# Mutating a minibinder against darcynin

The target is darcynin, from Burkholderiales.

Target sequence: MPSAKNKPAAVTPLTIFWLVKATPHWLALAPHGEGGRFAFVDAIIKPILARYPGVQLRFFDAEAYATLCSDVMMWQLSNREEYQALVEALRETEFWDHYFQVLHILPTVEDGYASHYQHSRAQDLAELA

Starting sequence of the 76-residue minibinder: SIYTDSEIIEIMKKRGYSAIIALFYLLFRGYSPDEARRILLERGFDEKEVDAAIKNYENQDSGFAKFFNEIVNERQ

The predicted pose of the binder on its target:
Amino acid sequence: MPSAKNKPAAVTPLTIFWLVKATPHWLALAPHGEGGRFAFVDAIIKPILARYPGVQLRFFDAEAYATLCSDVMMWQLSNREEYQALVEALRETEFWDHYFQVLHILPTVEDGYASHYQHSRAQDLAELA
Amino acid sequence: SIYTDSEIIEIMKKRGYSAIIALFYLLFRGYSPDEARRILLERGFDEKEVDAAIKNYENQDSGFAKFFNEIVNERQ
């Protein structure tokens, strides 16, 4: 029997896009000051990202090019387990469903987790982004 | 990596991803806007759409996205 199940985990670089929509709660926040948008990113988002160095994030304003999303969050991951843990941590914060809605997740190549949950719908909406 | 960046752009084109999403990919990978433009046009993205996407990117340097990225890339 081949022992492929004992093969060391390969680091596979993967890019995943989230099409997100800022909610009215987010839009009501001032950019600066206590309780503002920058304070939230610094106090909540940054520490989560720092825990998972195998995952990088870039945030883009996409309002001009999408009818249903305000921004794109682009993830570059070299460690899928860290990405999964990071997402679970984000789901426990006010980022998830309070300040932003993650509407669609668009992989660049086949990803068993992403394709298992939302792959076909993401392709339909990718035409709008 | 199994795929080159240019092959990734081809996959994104086939999936119907817009020029702005493909541009964001290349910029994150470290390509200049000029290099990204060349790759996108070579892979069949519409020139007007590509140029509009580049203009949108250039307008982000003073906005929230810039500060978001600066904050999250600052290690503690």

Every structure here is a prediction, and every verdict on binding is computed from those structures rather than measured.

## I21M

What happens when I21, in the binder's second helix, becomes methionine? The mutant is predicted to bind about as tightly as the parent, which for now is the starting design and stays so.

I21 packs against F17 and V72 of the target. The longer, more flexible methionine keeps the first of these and exchanges V72 for L19. Elsewhere, the binder's Y17 picks up the target's F17, while the binder's R15 loses its hydrogen bond to the backbone of target P107. These trades seem to cancel, suggesting that this greasy patch accepts more than one shape of hydrophobic side chain.

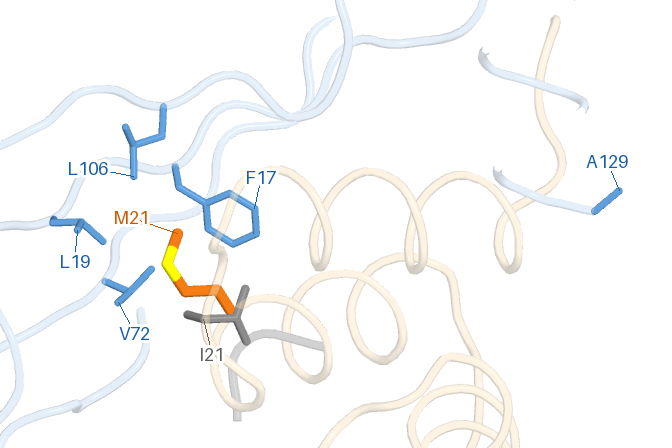
I21M beside target F17, L19, V72, L106 and A129, with the old side chain in gray, the new one in orange and the target's residues in blue. Each close-up shows one of several predicted models, with close polar atoms joined by dashes; the text follows the consensus of the predictions, so the two can differ.

## R15N

How does the design respond if R15, in helix 1, is shortened to asparagine? In silico, it performs much as before, and the parent is kept.

The arginine hydrogen-bonds to the target's backbone at P107 and T108 and lies against V109. Asparagine makes no lasting contact with the target. Why should losing all that matter so little? One possibility is that hydrogen bonds exposed to water bring little net gain, since water can replace them. A contact can appear in a model without being essential.

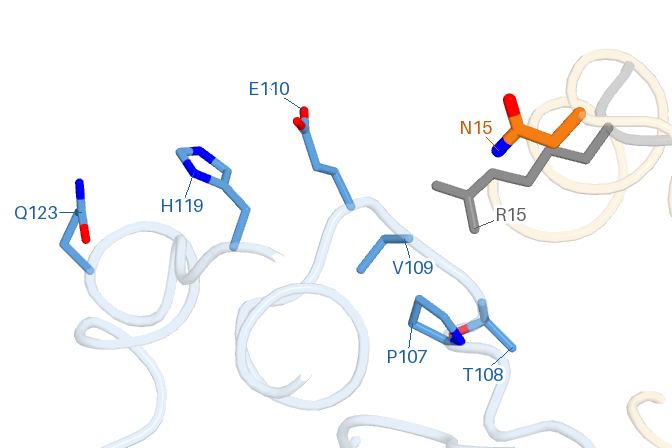
R15N with target P107, T108, V109, E110, H119 and Q123.

## F68D

What about aspartate in place of F68, in helix 5? This mutant is predicted to bind far more weakly, so it is dropped.

In the parent, the phenylalanine ring rests on the target's V41, L57 and F59, a thoroughly nonpolar surface. With aspartate, the binder can no longer be placed on the target with confidence, so there are no new contacts to interpret. The likely cost is twofold: the ring's packing disappears, and a negative charge would have to give up water to sit among groups that cannot compensate it.

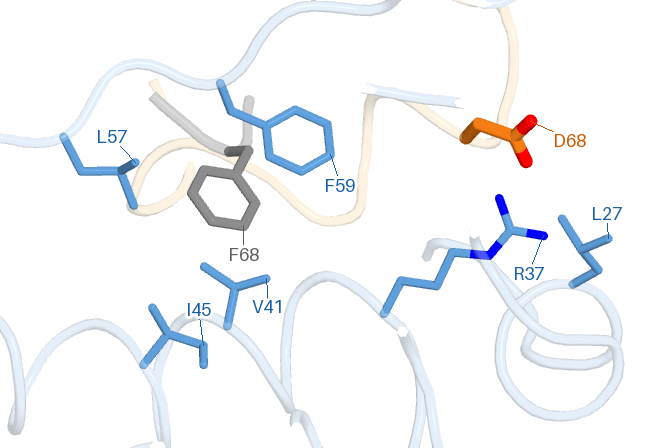
F68D, laid onto the parent's pose, with target L27, R37, V41, I45, L57 and F59.

## N69M

What does methionine do at the next position along helix 5, in place of N69? It underperforms the parent in silico and is not carried forward.

N69 lies against the target's R58 and F59 and forms a hydrogen bond to the backbone of F59. The mutant's binding geometry is too uncertain to read, but methionine has no amide with which to make that bond. A strand backbone offers polar groups that need partners, and asparagine probably suits this spot because it supplies one at the right distance.

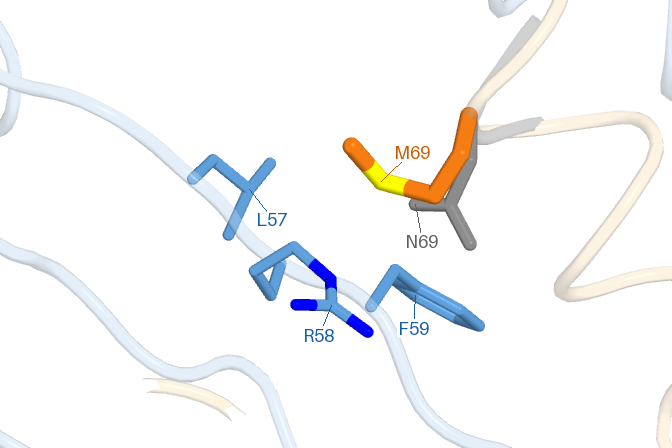
N69M next to target L57, R58 and F59.

## S18W

What if S18, in the loop leading into helix 2, is replaced by tryptophan? Tighter binding is predicted, and S18W becomes the new parent.

The small serine has no consistent contact with the target. Tryptophan reaches across to the target's L68, and the binder's Q60 also comes to rest against target F60. The large indole ring plausibly covers hydrophobic surface that serine leaves unused, extending the interface from a position that had been idle.

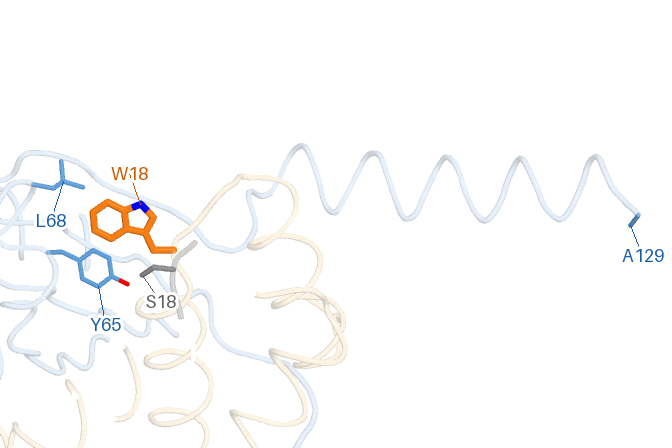
S18W with target Y65, L68 and A129.

## R75K

Does it matter whether position 75, in the binder's C-terminal tail, is arginine or lysine? The mutant and its parent are level in silico, so R75 stays.

The arginine only grazes the target's K46, and the lysine does not settle against the target at all. Both are long and positively charged, and exchanging them at the fringe of the interface presumably leaves the working surface as it was.

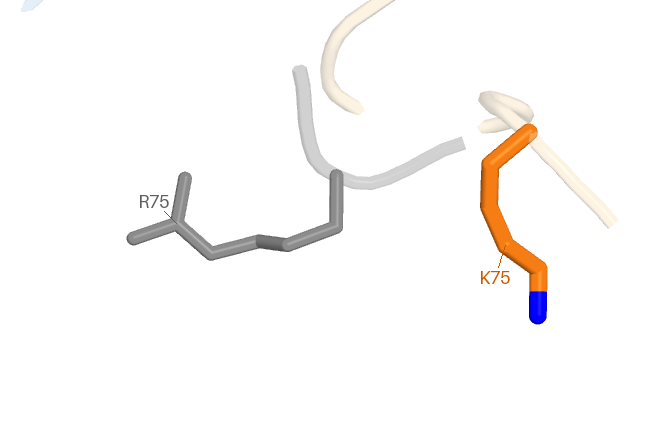
R75K, with the parent laid onto the mutant's pose and no target residue near enough to draw.

## F67Y

What follows from adding a hydroxyl to F67, in helix 5, to make tyrosine? Predicted binding is essentially unchanged, and the mutation is left behind.

Either ring packs against the target's F38, so the aromatic pairing survives and the hydroxyl appears to be neither a help nor a burden. A salt bridge also appears elsewhere, between binder R15 and target E110, with no evident benefit. That agrees with the earlier sign that little depends on R15.

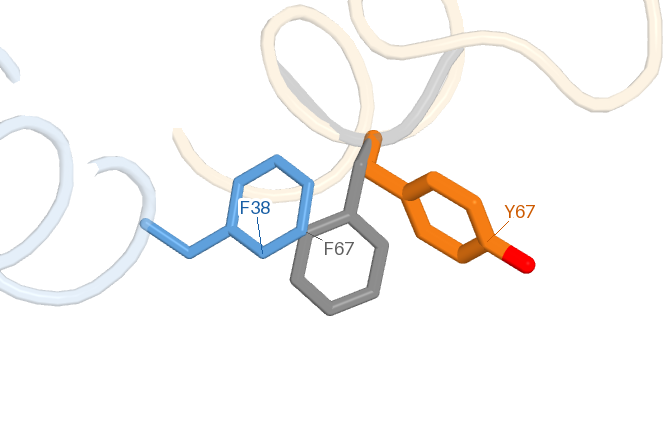
F67Y beside target F38.

## I20L

How does the binder fare when I20, in helix 2, is exchanged for its isomer leucine? It is predicted to bind far more tightly. This mutant, carrying S18W+I20L, takes over as the parent.

Isoleucine touches the target's Y65, whereas leucine touches both Y65 and A62. Neighboring contacts grow too: binder W18 now meets target C69, and binder N56 packs on target Y65. How can the same atoms make such a difference? Isoleucine branches close to the backbone, and leucine one carbon farther out. That shape may fit the target's loop better and let the surrounding residues settle against it.

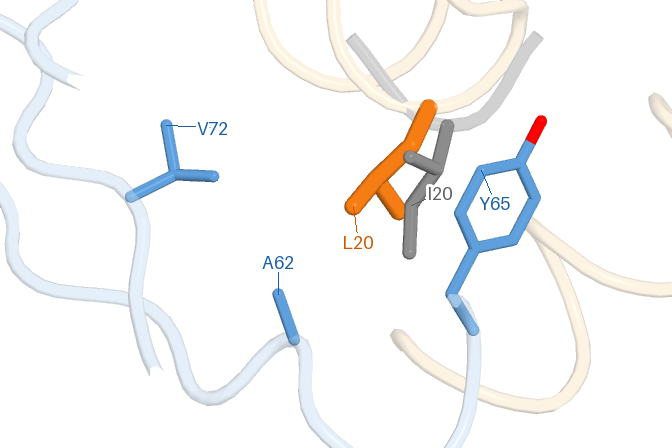
I20L with target A62, Y65 and V72.

## A52F

What is the effect of turning A52, in helix 4, into phenylalanine? The prediction is weaker binding than the parent's, so alanine is retained.

A52 sits against the target's Y65. Phenylalanine keeps that contact and adds the target's A64, so the contacts alone do not explain the loss. Perhaps the ring crowds a place where the helix needs to approach the target's loop closely. Touching more of the target is not the same as fitting it better.

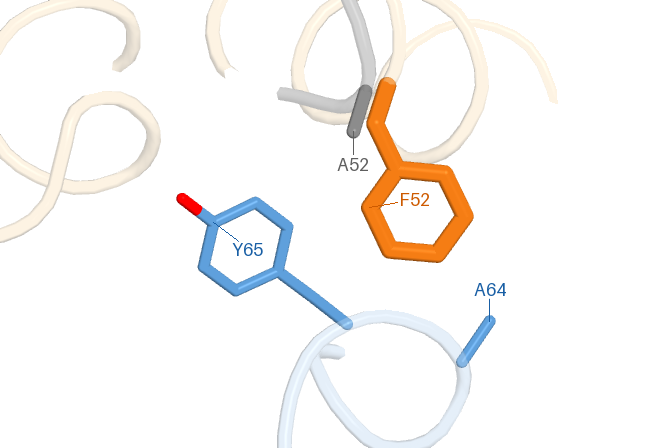
A52F with target A64 and Y65.

## L20V

Back in helix 2, what does valine do in place of L20? The mutant underperforms by a wide margin in silico, and the parent keeps its leucine.

Valine still touches the target's Y65 but no longer reaches A62. The binder's W18 also loses target C69, and its A53 loses target Y65. This largely undoes the contacts that came with leucine. Valine, like isoleucine, branches next to the backbone, and both do much worse here. The comparison suggests that the site calls for leucine's particular shape, beyond mere hydrophobicity.

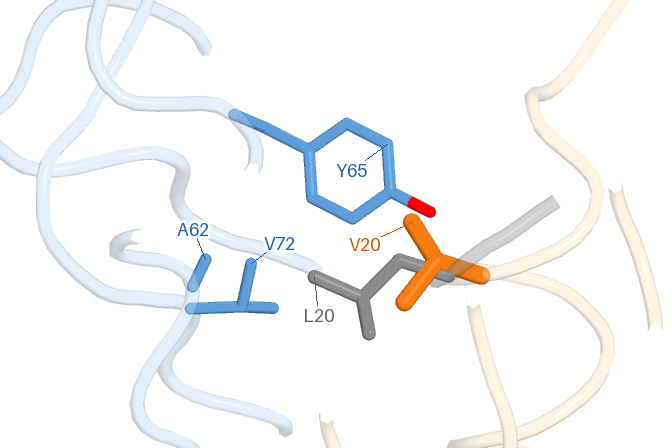
L20V with target A62, Y65 and V72.

## L27I

And what about leucine to isoleucine at position 27, farther along helix 2? This mutant outperforms its parent in silico and replaces it, giving S18W+I20L+L27I.

Neither the old side chain nor the new one stays in touch with the target, so interface contacts offer no explanation. The mutation might adjust packing within the binder, and with it the way the helices are presented, but that is conjecture.

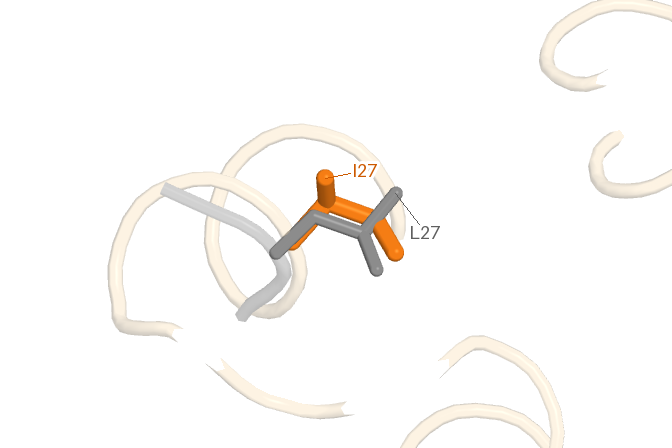
L27I, with no target residue close enough to be shown.

## F64L

What happens if F64, in helix 5, becomes leucine? The mutant is predicted to bind more weakly and is set aside.

The phenylalanine is surrounded by the target's W26, R37, F38, V41 and F59. Leucine keeps only F38 from that group and picks up P31. The salt bridge between binder E74 and target K46 is lost as well. Leucine is hydrophobic, but it probably lacks the breadth and the flat face needed to fill a pocket lined with aromatic rings.

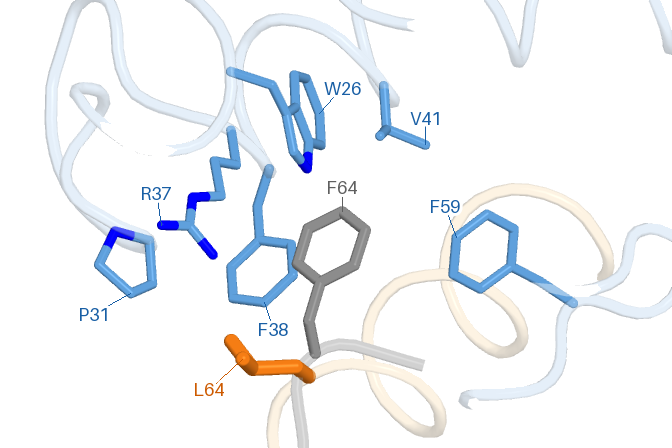
F64L among target W26, P31, R37, F38, V41 and F59.

## W18D

How does aspartate compare with tryptophan at loop position 18? It underperforms in silico, so W18 remains.

In the current parent, the indole spreads over the target's L19, Y65, A66 and C69. Aspartate holds on to Y65 alone. The binder's N56 also slips away from target A62 and A64, and a new contact between binder I11 and target V109 evidently does not make up the difference. With serine and aspartate both trailing tryptophan, a large, mostly nonpolar side chain seems to be what this patch rewards.

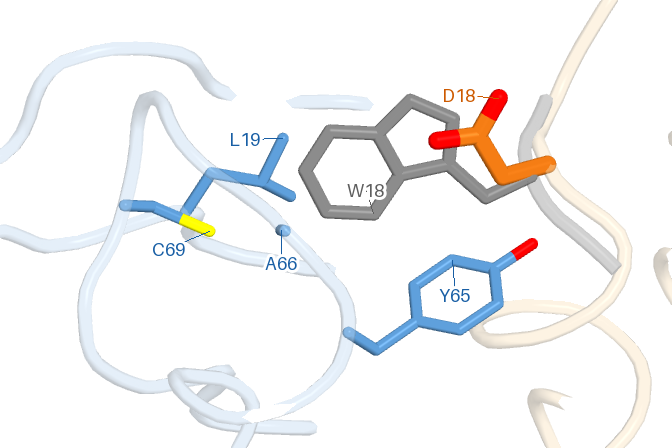
W18D with target L19, Y65, A66 and C69.

## F28G

What comes of removing the side chain of F28, in helix 2, by mutating it to glycine? The mutant is predicted to bind more tightly, and the parent is now S18W+I20L+L27I+F28G.

The phenylalanine packs on the target's M74 and Q76, while glycine merely brushes those residues and R58. Meanwhile, the binder's Y57 gains a hydrogen bond to target R58. Removing the ring may make room for that polar pairing, or relieve crowding against the target's strands. Glycine usually destabilizes a helix, so this is best read as a result specific to this site.

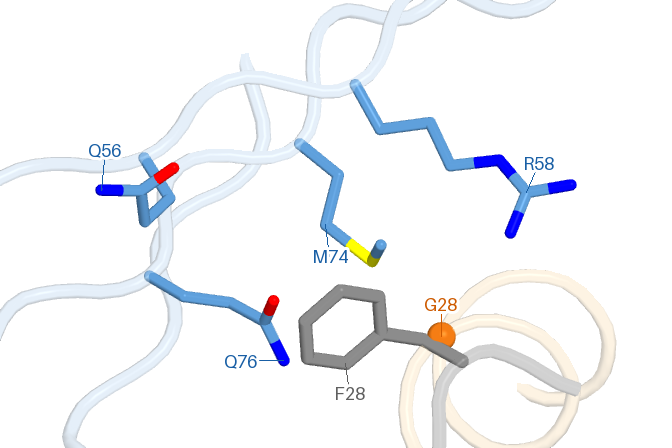
F28G with target Q56, R58, M74 and Q76.

## Y17F

What changes when Y17, in the loop after helix 1, loses its hydroxyl to become phenylalanine? Predicted binding hardly moves, and the parent stands.

The tyrosine lies on the target's L106 and P107 and hydrogen-bonds to the P107 backbone. Phenylalanine gives up that bond and rests on L106, T108 and A122. Other contacts shuffle: binder W18 trades target A66 and C69 for L68, binder I11 and Y25 gain target V109 and M74 respectively, and binder A52 loses target Y65. The rearranged packing appears to be an even exchange, leaving the hydroxyl dispensable.

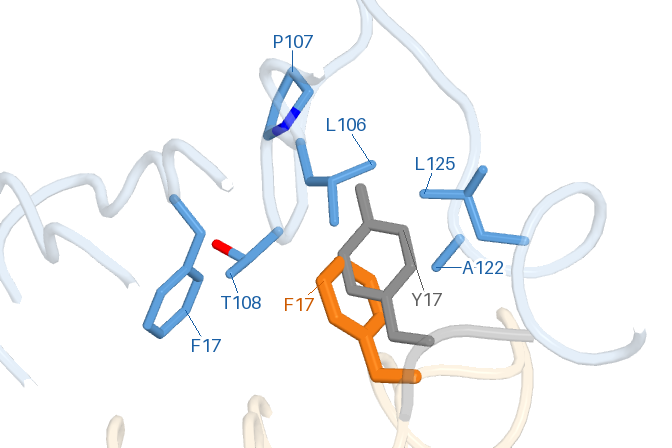
The binder's Y17F with target F17, L106, P107, T108, A122 and L125.

## E74K

What does reversing the charge of E74, in the C-terminal tail, do to the design? The lysine mutant matches the parent in silico and is not adopted.

Although E74 forms a salt bridge with the target's K46 in the starting design, here it makes only glancing contact, and so does lysine. A new contact between binder Y31 and target K7 brings no clear advantage. The tail is probably mobile and exposed enough to keep the like charges apart.

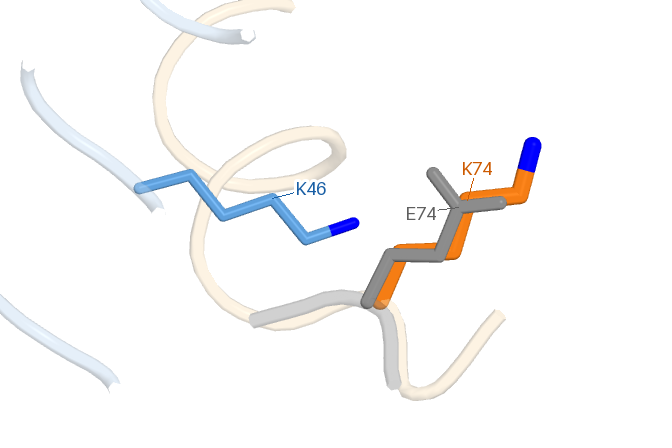
E74K near target K46.

## The resulting design and what darcynin asks of a binder

The best design overall is S18W+I20L+L27I+F28G. It is predicted to bind far more tightly than the starting design, and its interface is modelled with confidence.

Final sequence: SIYTDSEIIEIMKKRGYWALIALFYLIGRGYSPDEARRILLERGFDEKEVDAAIKNYENQDSGFAKFFNEIVNERQ

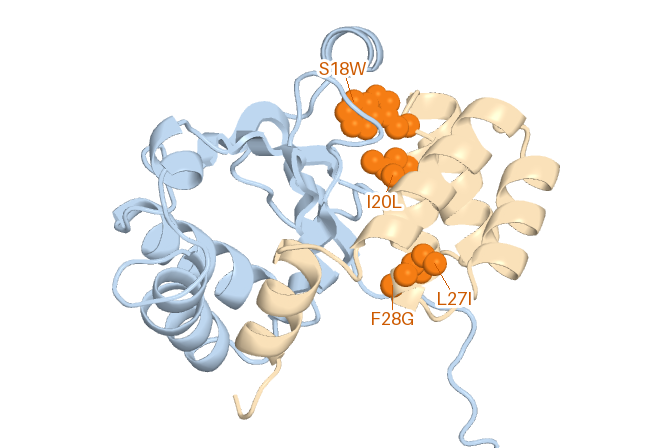
The whole final complex, with the target in pale blue, the binder in pale orange and the side chains that differ from the start as orange spheres.

The predictions favor a binder that grips two largely hydrophobic regions. At the first, helix 5 sets the aromatic rings of F64 and F68 against the target's W26, F38, V41, L57 and F59, while N69 provides a polar partner for the target's F59 backbone. Leucine at binder position 64, aspartate at 68 and methionine at 69 are all disfavored.

At the second, around the target's loop from A62 to C69, the models prefer a large indole at binder position 18, leucine at 20 and a small alanine at 52. They argue against small polar residues at 18, against valine or isoleucine at 20, and against a bulky ring at 52. They also prefer glycine to phenylalanine at 28, facing the target's R58, M74 and Q76, and isoleucine to leucine at 27, for reasons the interface does not reveal.

Binder positions 15, 17, 21, 67, 74 and 75 tolerate the substitutions tried. The predictions therefore favor attending to side chains that fit the two hydrophobic regions closely, keeping charge out of the nonpolar site at position 68, and expecting little from salt bridges at the rim.